The surface this binder covers is a patchwork: a helical stretch carrying two tyrosines, a histidine and a leucine, a pair of serines nearby, and strands and loops that mix nonpolar side chains with charged ones. It belongs to a Reelin domain-containing protein from Heterotremata, and our sequence may be just one domain of it.

Here is the target: MNRMMTMCGVAALLAVGVTAYPTGAPSSVCDDPFMEPTYHRDYLNATGYNNTNQYTLRSSPAEGRPGIVEVTLTGAPFKGFVVRASTPGENNEGEFIVDEDSQFHALHCSSNENAAVTHSSPEFKSSVKLLWRDNNSGNHVFQATVVPTIETYVINIFES

And here is the starting minibinder, 64 residues long: GLTREEQIVETRAQIAILETIQRQVKAEIRALGSGREADELRTFLAWVEWEIRWSRADLRALLA

Predicted complex (target, then binder):
């Protein structure tokens, strides 16, 4: 598994140098109650699992940046992800901050700009660090879905 | 773990599966033309095509 990750990463970088095309989750994923990657499920016959201890999602105030939350997703190697912030029963005015040259990009969830972020490249990764602007959103829940390989996905990864 | 020969067989099989899915998704995009559903399929297709390129590079390494 780790051997394949290293070799595939090198080949993917070479390909990007010729044709730069971002990938990621389709925007409809962040509207699903479980953020199930339906295209992987239906076209690739991918198998879904509940997170037991493979992935950790955490948040903390970003040092020196009032109102900014650092959100980290870590664990066993994975190719794809979506991280969503939601505020049950309240407005969700918080938003992810995505730089122009970031290795991830924002998703538009049901009219909510930047309410979620997804990978721009399916290279293996084990850690992702995101920035989220609180905007006085009240209570919020961070949730992730991870795609370790194209044939599997892991849902119900909540902030711990 | 898998032997080199078993990895080659597995990698070839994976490429064939992905190429079949690629053809299916392209045909569906063509039938839809434009719109949100077609754009979502194009995003998914981009991942499938990355996987094909990655798997072909992996196969080349196994065959060297």
């Amino acid at each position: 598994m780790n051997r394949m990750m290293t070799m595939c990463g090198v080949a993917a970088l070479l390909a990007v140098g010729v044709t730069a095309y971002p990938t990621g989750a389709p925007s409809s994923v962040c509207d699903d109650p479980f953020m199930e990657p339906t295209y992987h499920r239906d076209y690739l016959n991918a198998t879904g699992y509940n997170n037991t201890n493979q992935y950790t999602l955490r948040s903390s105030p970003a040092e020196g940046r009032p109102g900014i939350v650092e959100v980290t997703l870590t664990g066993a190697p994975f190719k794809g992800f979506v991280v969503r912030a939601s505020t049950p029963g309240e407005n969700n005015e918080g938003e992810f901050i995505v730089d122009e040259d970031s290795q991830f990009h924002a998703l538009h969830c049901s009219s909510n700009e930047n309410a979620a972020v997804t990978h721009s490249s399916p290279e293996f990764k084990s850690s992702v660090k995101l920035l989220w602007r609180d905007n006085n959103s009240g209570n919020h829940v961070f949730q992730a879905t991870v795609v370790p390989t194209i044939e599997t996905y892991v849902i119900n990864i909540f902030e711990s | 773990g898998l032997t080199r020969e078993e990895q080659i067989v597995e990698t070839r099989a994976q490429i064939a599966i992905l190429e079949t899915i690629q053809r299916q998704v392209k045909a569906e995009i063509r039938a839809l033309g434009s719109g949100r559903e077609a754009d979502e399929l194009r995003t998914f297709l981009a991942w499938v095509e990355w996987e094909i390129r990655w798997s072909r590079a992996d196969l080349r390494a196994l065959l060297a």

Every structure and outcome here reflects a prediction model's view of the interface, with nothing measured in a lab.

The binder meets the target with two helices. The first lies against target Y43 and L44, while the second runs from target S27 and S28, past Y39 and H40, toward K79 and P122. We compare each variant with the reference, the best design so far, beginning with this one.

Our first variant combines I21M, F44W and D58V. Binder I21 rests on target Y43 and L44, binder F44 nestles among target Y39, H40, Y43 and L44, and binder D58 has no lasting partner. The modelled interface deteriorates sharply, and the binder can no longer be placed reliably. Tryptophan may be too bulky for that cluster, but the three mutations cannot be told apart.

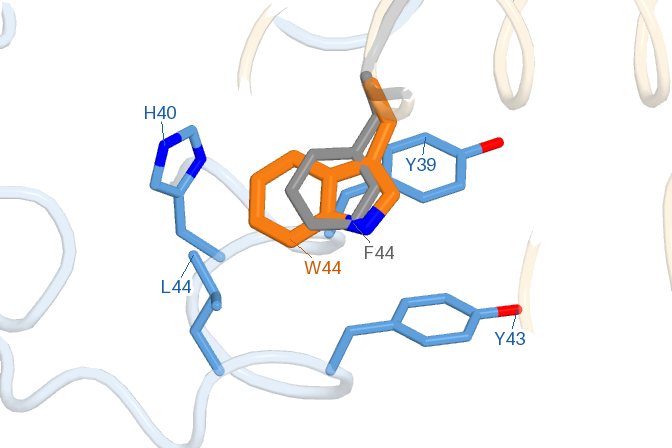
F44W laid onto the reference pose, with the old side chain gray, the new one orange, and target Y39, H40, Y43 and L44 blue. These views use one predicted model apiece and draw its polar contacts as dashes; the discussion ignores those that don't recur across predictions.

Now take E40D, in the second helix. The glutamate lies against target P26 and hydrogen-bonds to S27, S28 and Y39. This mutation is predicted to boost binding, and it becomes the reference. Aspartate gives up the bond to Y39 but holds both serines, backbone included, while binder R36 gains a salt bridge to target D31. The shorter, less flexible acid probably fits the serines more neatly.

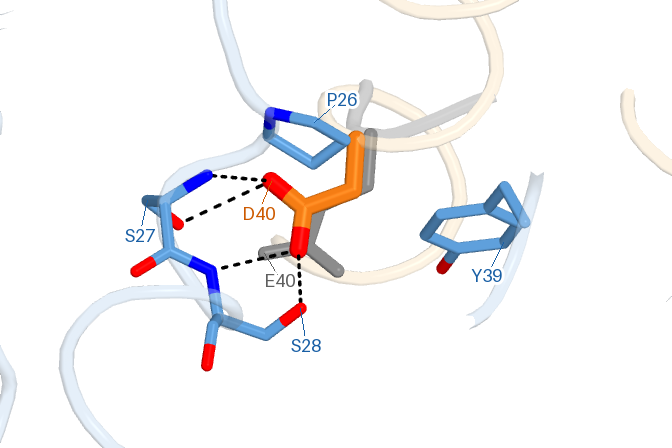
E40D beside target P26, S27, S28 and Y39.

L62V trims a leucine near the binder's C-terminus that has no regular contact with the target. Predicted binding stays about level. Valine finds no partner either, and a new hydrogen bond from binder R36 to the backbone of target H108 brings no evident benefit.

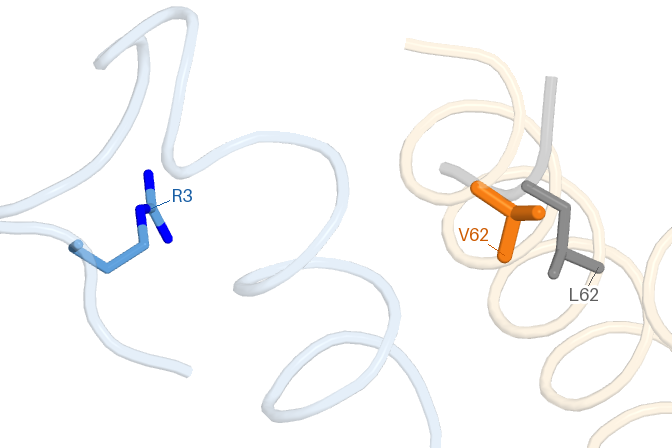
L62V, shown with target R3.

Next come L18I, I21Q and E49R together. Binder L18 grazes target L44, binder I21 sits on target Y43 and L44, and binder E49 lacks a consistent contact. The variant is far inferior by the score, with no dependable binding arrangement. Polar glutamine may be a poor match for that nonpolar patch, though either companion could contribute.

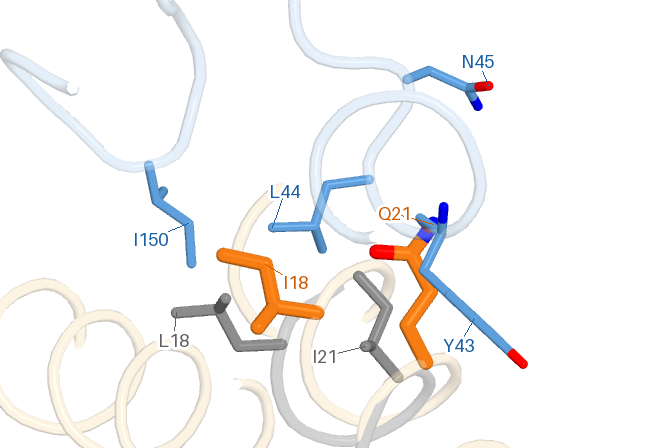
I21Q and L18I near target Y43, L44, N45 and I150.

What about E28D, E37L and F44Y? Binder E28 and E37 brush target Y43 and Y39 respectively, and binder F44 occupies the cluster that includes both. This combination is predicted to bind much more weakly. Its placement is too uncertain for us to read contacts, and this variant alone cannot assign blame.

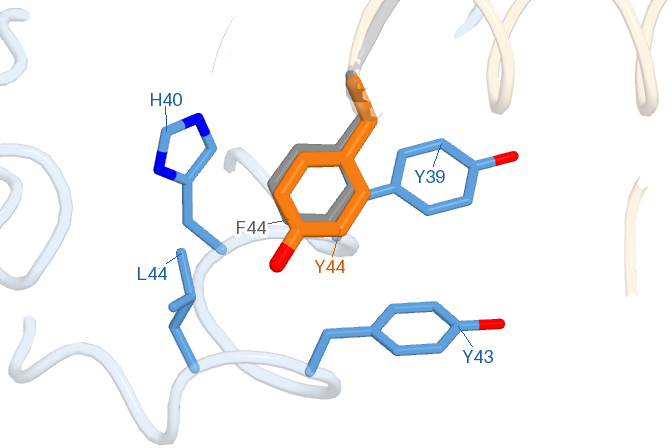
F44Y overlaid on the reference pose, among target Y39, H40, Y43 and L44.

On the first helix, I17K replaces an isoleucine that makes no sustained contact. The modelled interface improves greatly, so K17 joins D40 in the reference. The lysine forms a salt bridge with target E151, while hydrogen bonds from binder Q14 to E151 and from binder R36 to target S110 disappear. Pairing opposite charges apparently outweighs those losses.

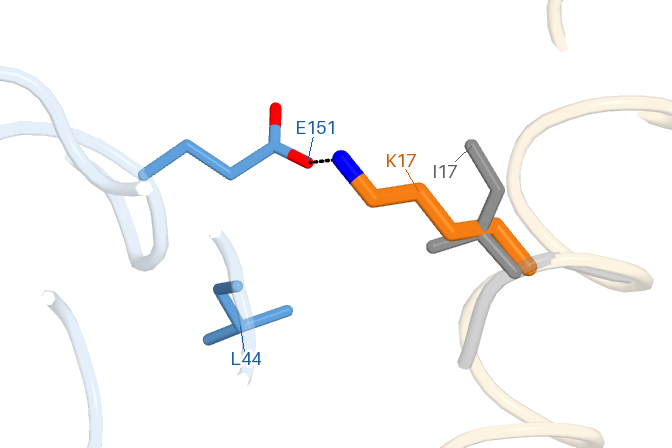
I17K with target L44 and E151.

F44H changes only the binder phenylalanine that sits against target Y39, H40, Y43 and L44. The result is a far poorer predicted binder, without a trustworthy pose. Histidine is also a flat ring, but it is smaller and more polar, so ring shape alone seems insufficient here.

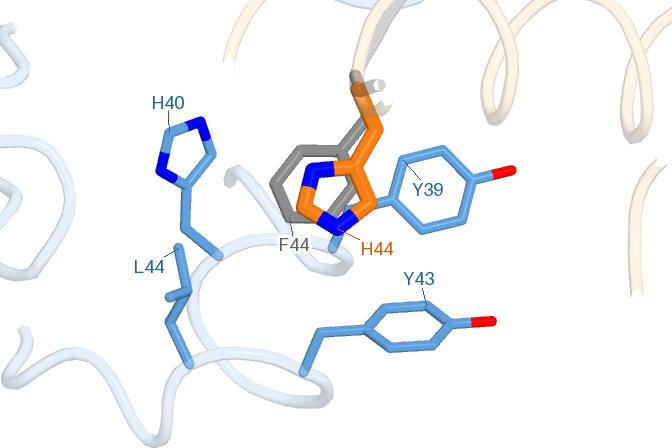
F44H superimposed on the reference pose, with target Y39, H40, Y43 and L44.

E28D, by itself, shortens the binder glutamate that skims target Y43. By the score, it is roughly a tie. Aspartate hydrogen-bonds to the tyrosine, but such a bond may simply replace one to water. The reference keeps E28.

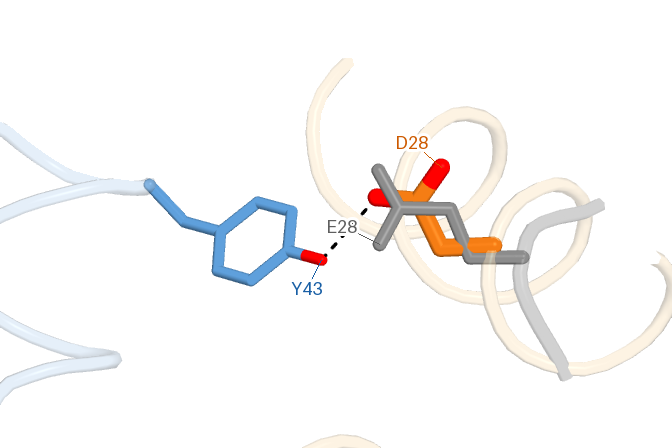
E28D next to target Y43.

I21V removes a methyl group from the binder side chain resting on target Y43 and L44. Predicted binding hardly moves, and the reference stands. Valine retains both contacts, and binder K17 now leans on target L44 and hydrogen-bonds to its backbone. A smaller branched hydrophobe appears to be enough.

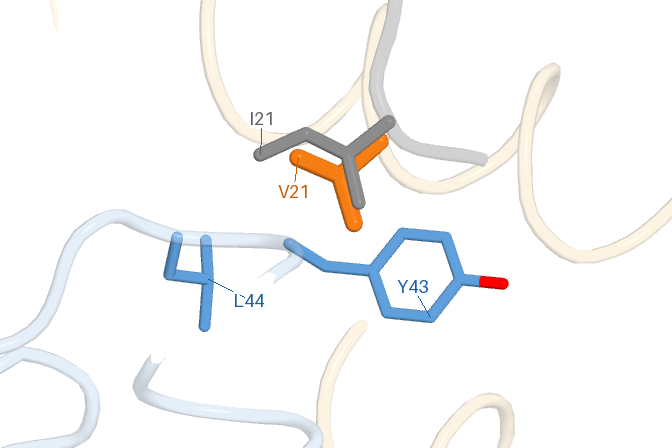
I21V against target Y43 and L44.

Back on the second helix, A46L enlarges an alanine that touches target T23. The modelled interface is about as good as before. Leucine settles on target Y21 instead, and binder W47 also loses T23, so we may just be trading contacts. Alanine stays.

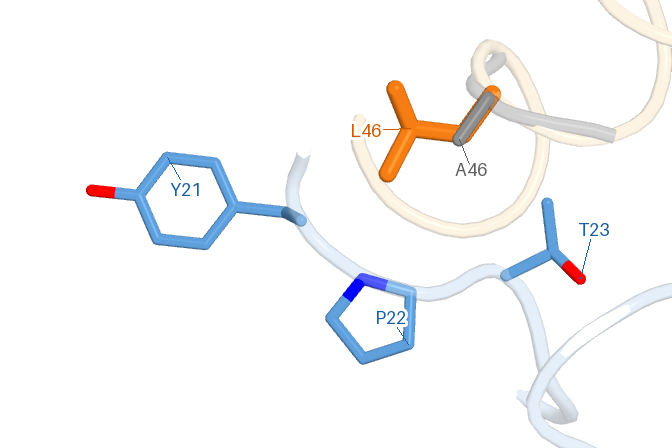
A46L beside target Y21, P22 and T23.

With E37H, we replace a binder glutamate in glancing contact with target Y39. The variant is predicted to bind about as tightly as the reference, and is set aside. Histidine both presses against Y39 and hydrogen-bonds to it; the contacts do not explain why this earns nothing.

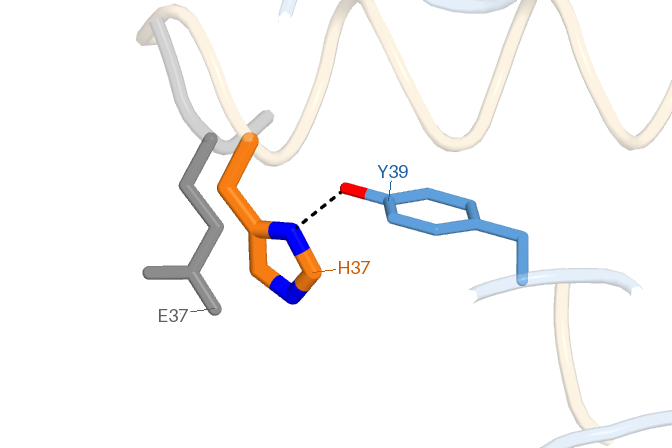
E37H alongside target Y39.

Consider F44Y alone, which adds a hydroxyl to the binder ring lodged among target Y39, H40, Y43 and L44. It is predicted to diminish binding severely. Tyrosine keeps the first three neighbours but loses target L44, and binder L41 comes away from target Y43. A hydroxyl needs room and a hydrogen-bond partner, and this site may not provide them. Together with histidine, this suggests a need for a snug, nonpolar ring.

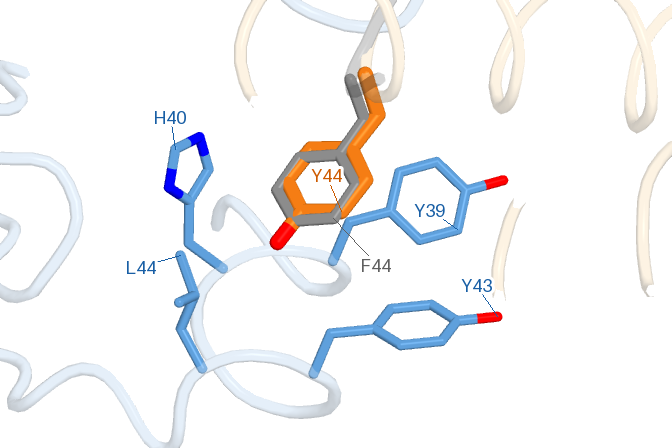
F44Y with target Y39, H40, Y43 and L44.

K17L puts leucine in place of the binder lysine paired with target E151. This one is predicted to bind more weakly. Leucine only brushes E151 and cannot form the salt bridge. With isoleucine and leucine both trailing lysine, the positive charge is the likely advantage.

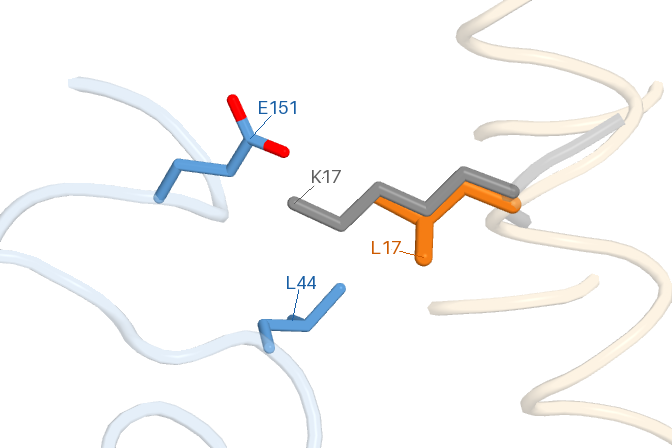
K17L near target L44 and E151.

Now we combine Q14F, I21V and E28D, all on the first helix. Binder Q14 just reaches target E151, binder I21 lies on target Y43 and L44, and binder E28 grazes Y43. The variant is superior by the score, and all three mutations enter the reference.

Binder F14 rests on target I150 and E151, V21 preserves the isoleucine's contacts, and D28 hydrogen-bonds to target Y43. Binder K17 again engages target L44. Since I21V and E28D were each neutral alone, the added aromatic surface is a plausible explanation, but without Q14F alone the credit belongs to the combination.

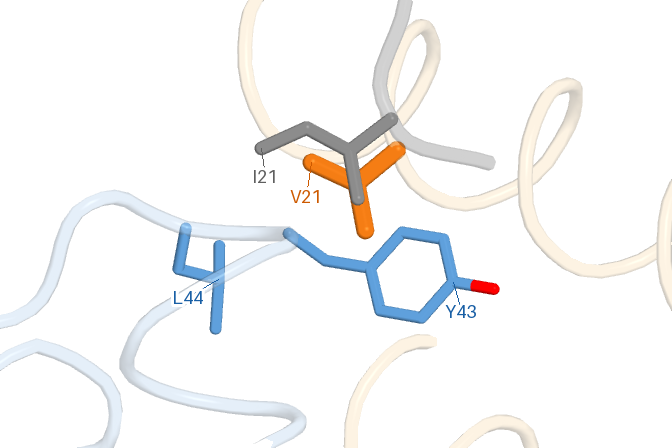
I21V in the combined variant, with target Y43 and L44.

D39R reverses the charge of a second-helix residue with no stable target partner. The prediction is essentially unchanged, and the reference keeps its aspartate. Arginine only skims target Y21, presumably too lightly to matter.

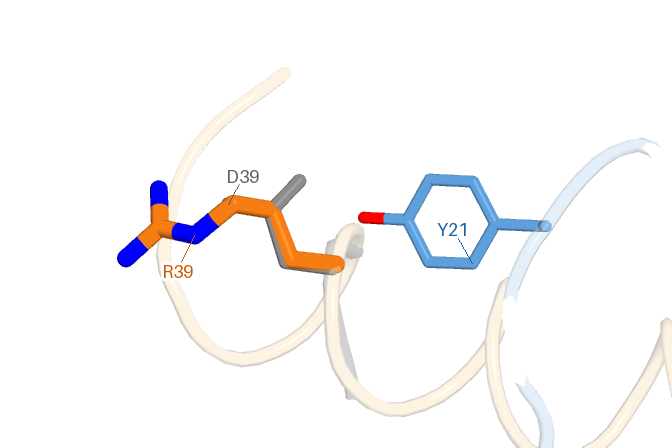
D39R and target Y21.

A46T alters a binder alanine that, in the current reference, lightly touches target Y21, P22 and T23. The modelled interface neither improves nor deteriorates appreciably, so alanine remains. Threonine lies against T23 and hydrogen-bonds to the backbone of Y21. Losses elsewhere, including the bond from binder R36 to the backbone of target S27, may offset that.

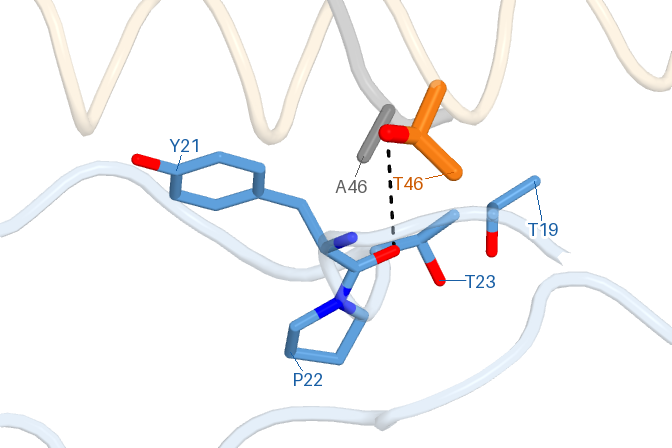
A46T near target T19, Y21, P22 and T23.

Take D28F, D40S and F44I together. Binder D28 hydrogen-bonds to target Y43, binder D40 holds target S27 and S28, and binder F44 fills its familiar cluster. We get a much poorer predicted binder, with no convincing placement on the target. Losing the acid at the serines or the ring in the cluster could each hurt, as could the new bulk at position 28, but we cannot separate them.

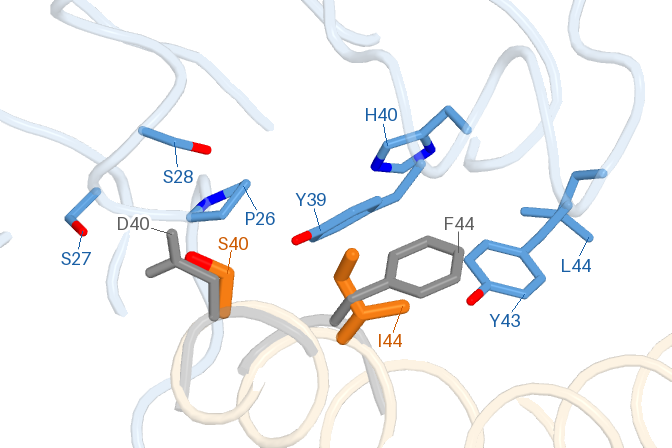
F44I and D40S laid onto the reference pose, with target P26, S27, S28, Y39, H40, Y43 and L44.

The best design overall therefore carries Q14F, I17K, I21V, E28D and E40D. It is predicted to bind far more tightly than the start, and its interface is modelled with confidence.

Its sequence is: GLTREEQIVETRAFIAKLETVQRQVKADIRALGSGREADDLRTFLAWVEWEIRWSRADLRALLA

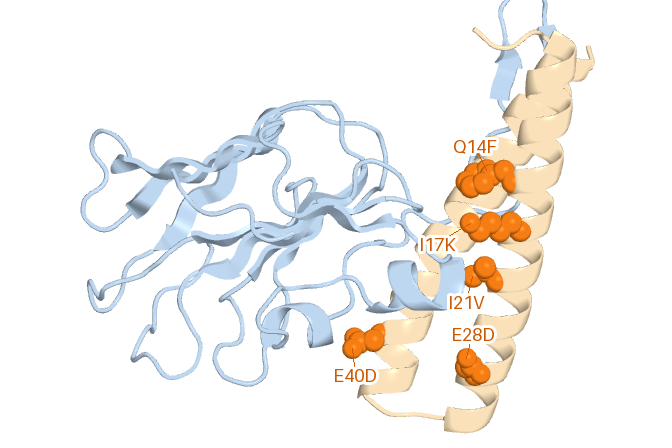
The whole final complex, with the target pale blue, the binder pale orange and side chains that differ from the start as orange spheres.

So what does this target want? Most clearly, the predictions favor phenylalanine at binder position 44, against target Y39, H40, Y43 and L44. They favor aspartate over glutamate at 40, facing target S27 and S28, and lysine at 17, opposite target E151. Isoleucine and valine both serve at 21, and phenylalanine at 14, on target I150, is part of the best combination.

Binder W47 spans a broad site that includes target H40, K79, H119 and P122, while binder R36 and E51 pair with target D31 and K79. These three are never varied, so their importance is inferred from contacts alone.

The predictions argue against polar rings at binder position 44 and against swapping the charge at 17 for an aliphatic side chain. Methionine and glutamine at 21 deserve caution, though they appear only alongside other mutations. Extra contacts from positions 28, 37, 39 and 46 do little for predicted binding by themselves.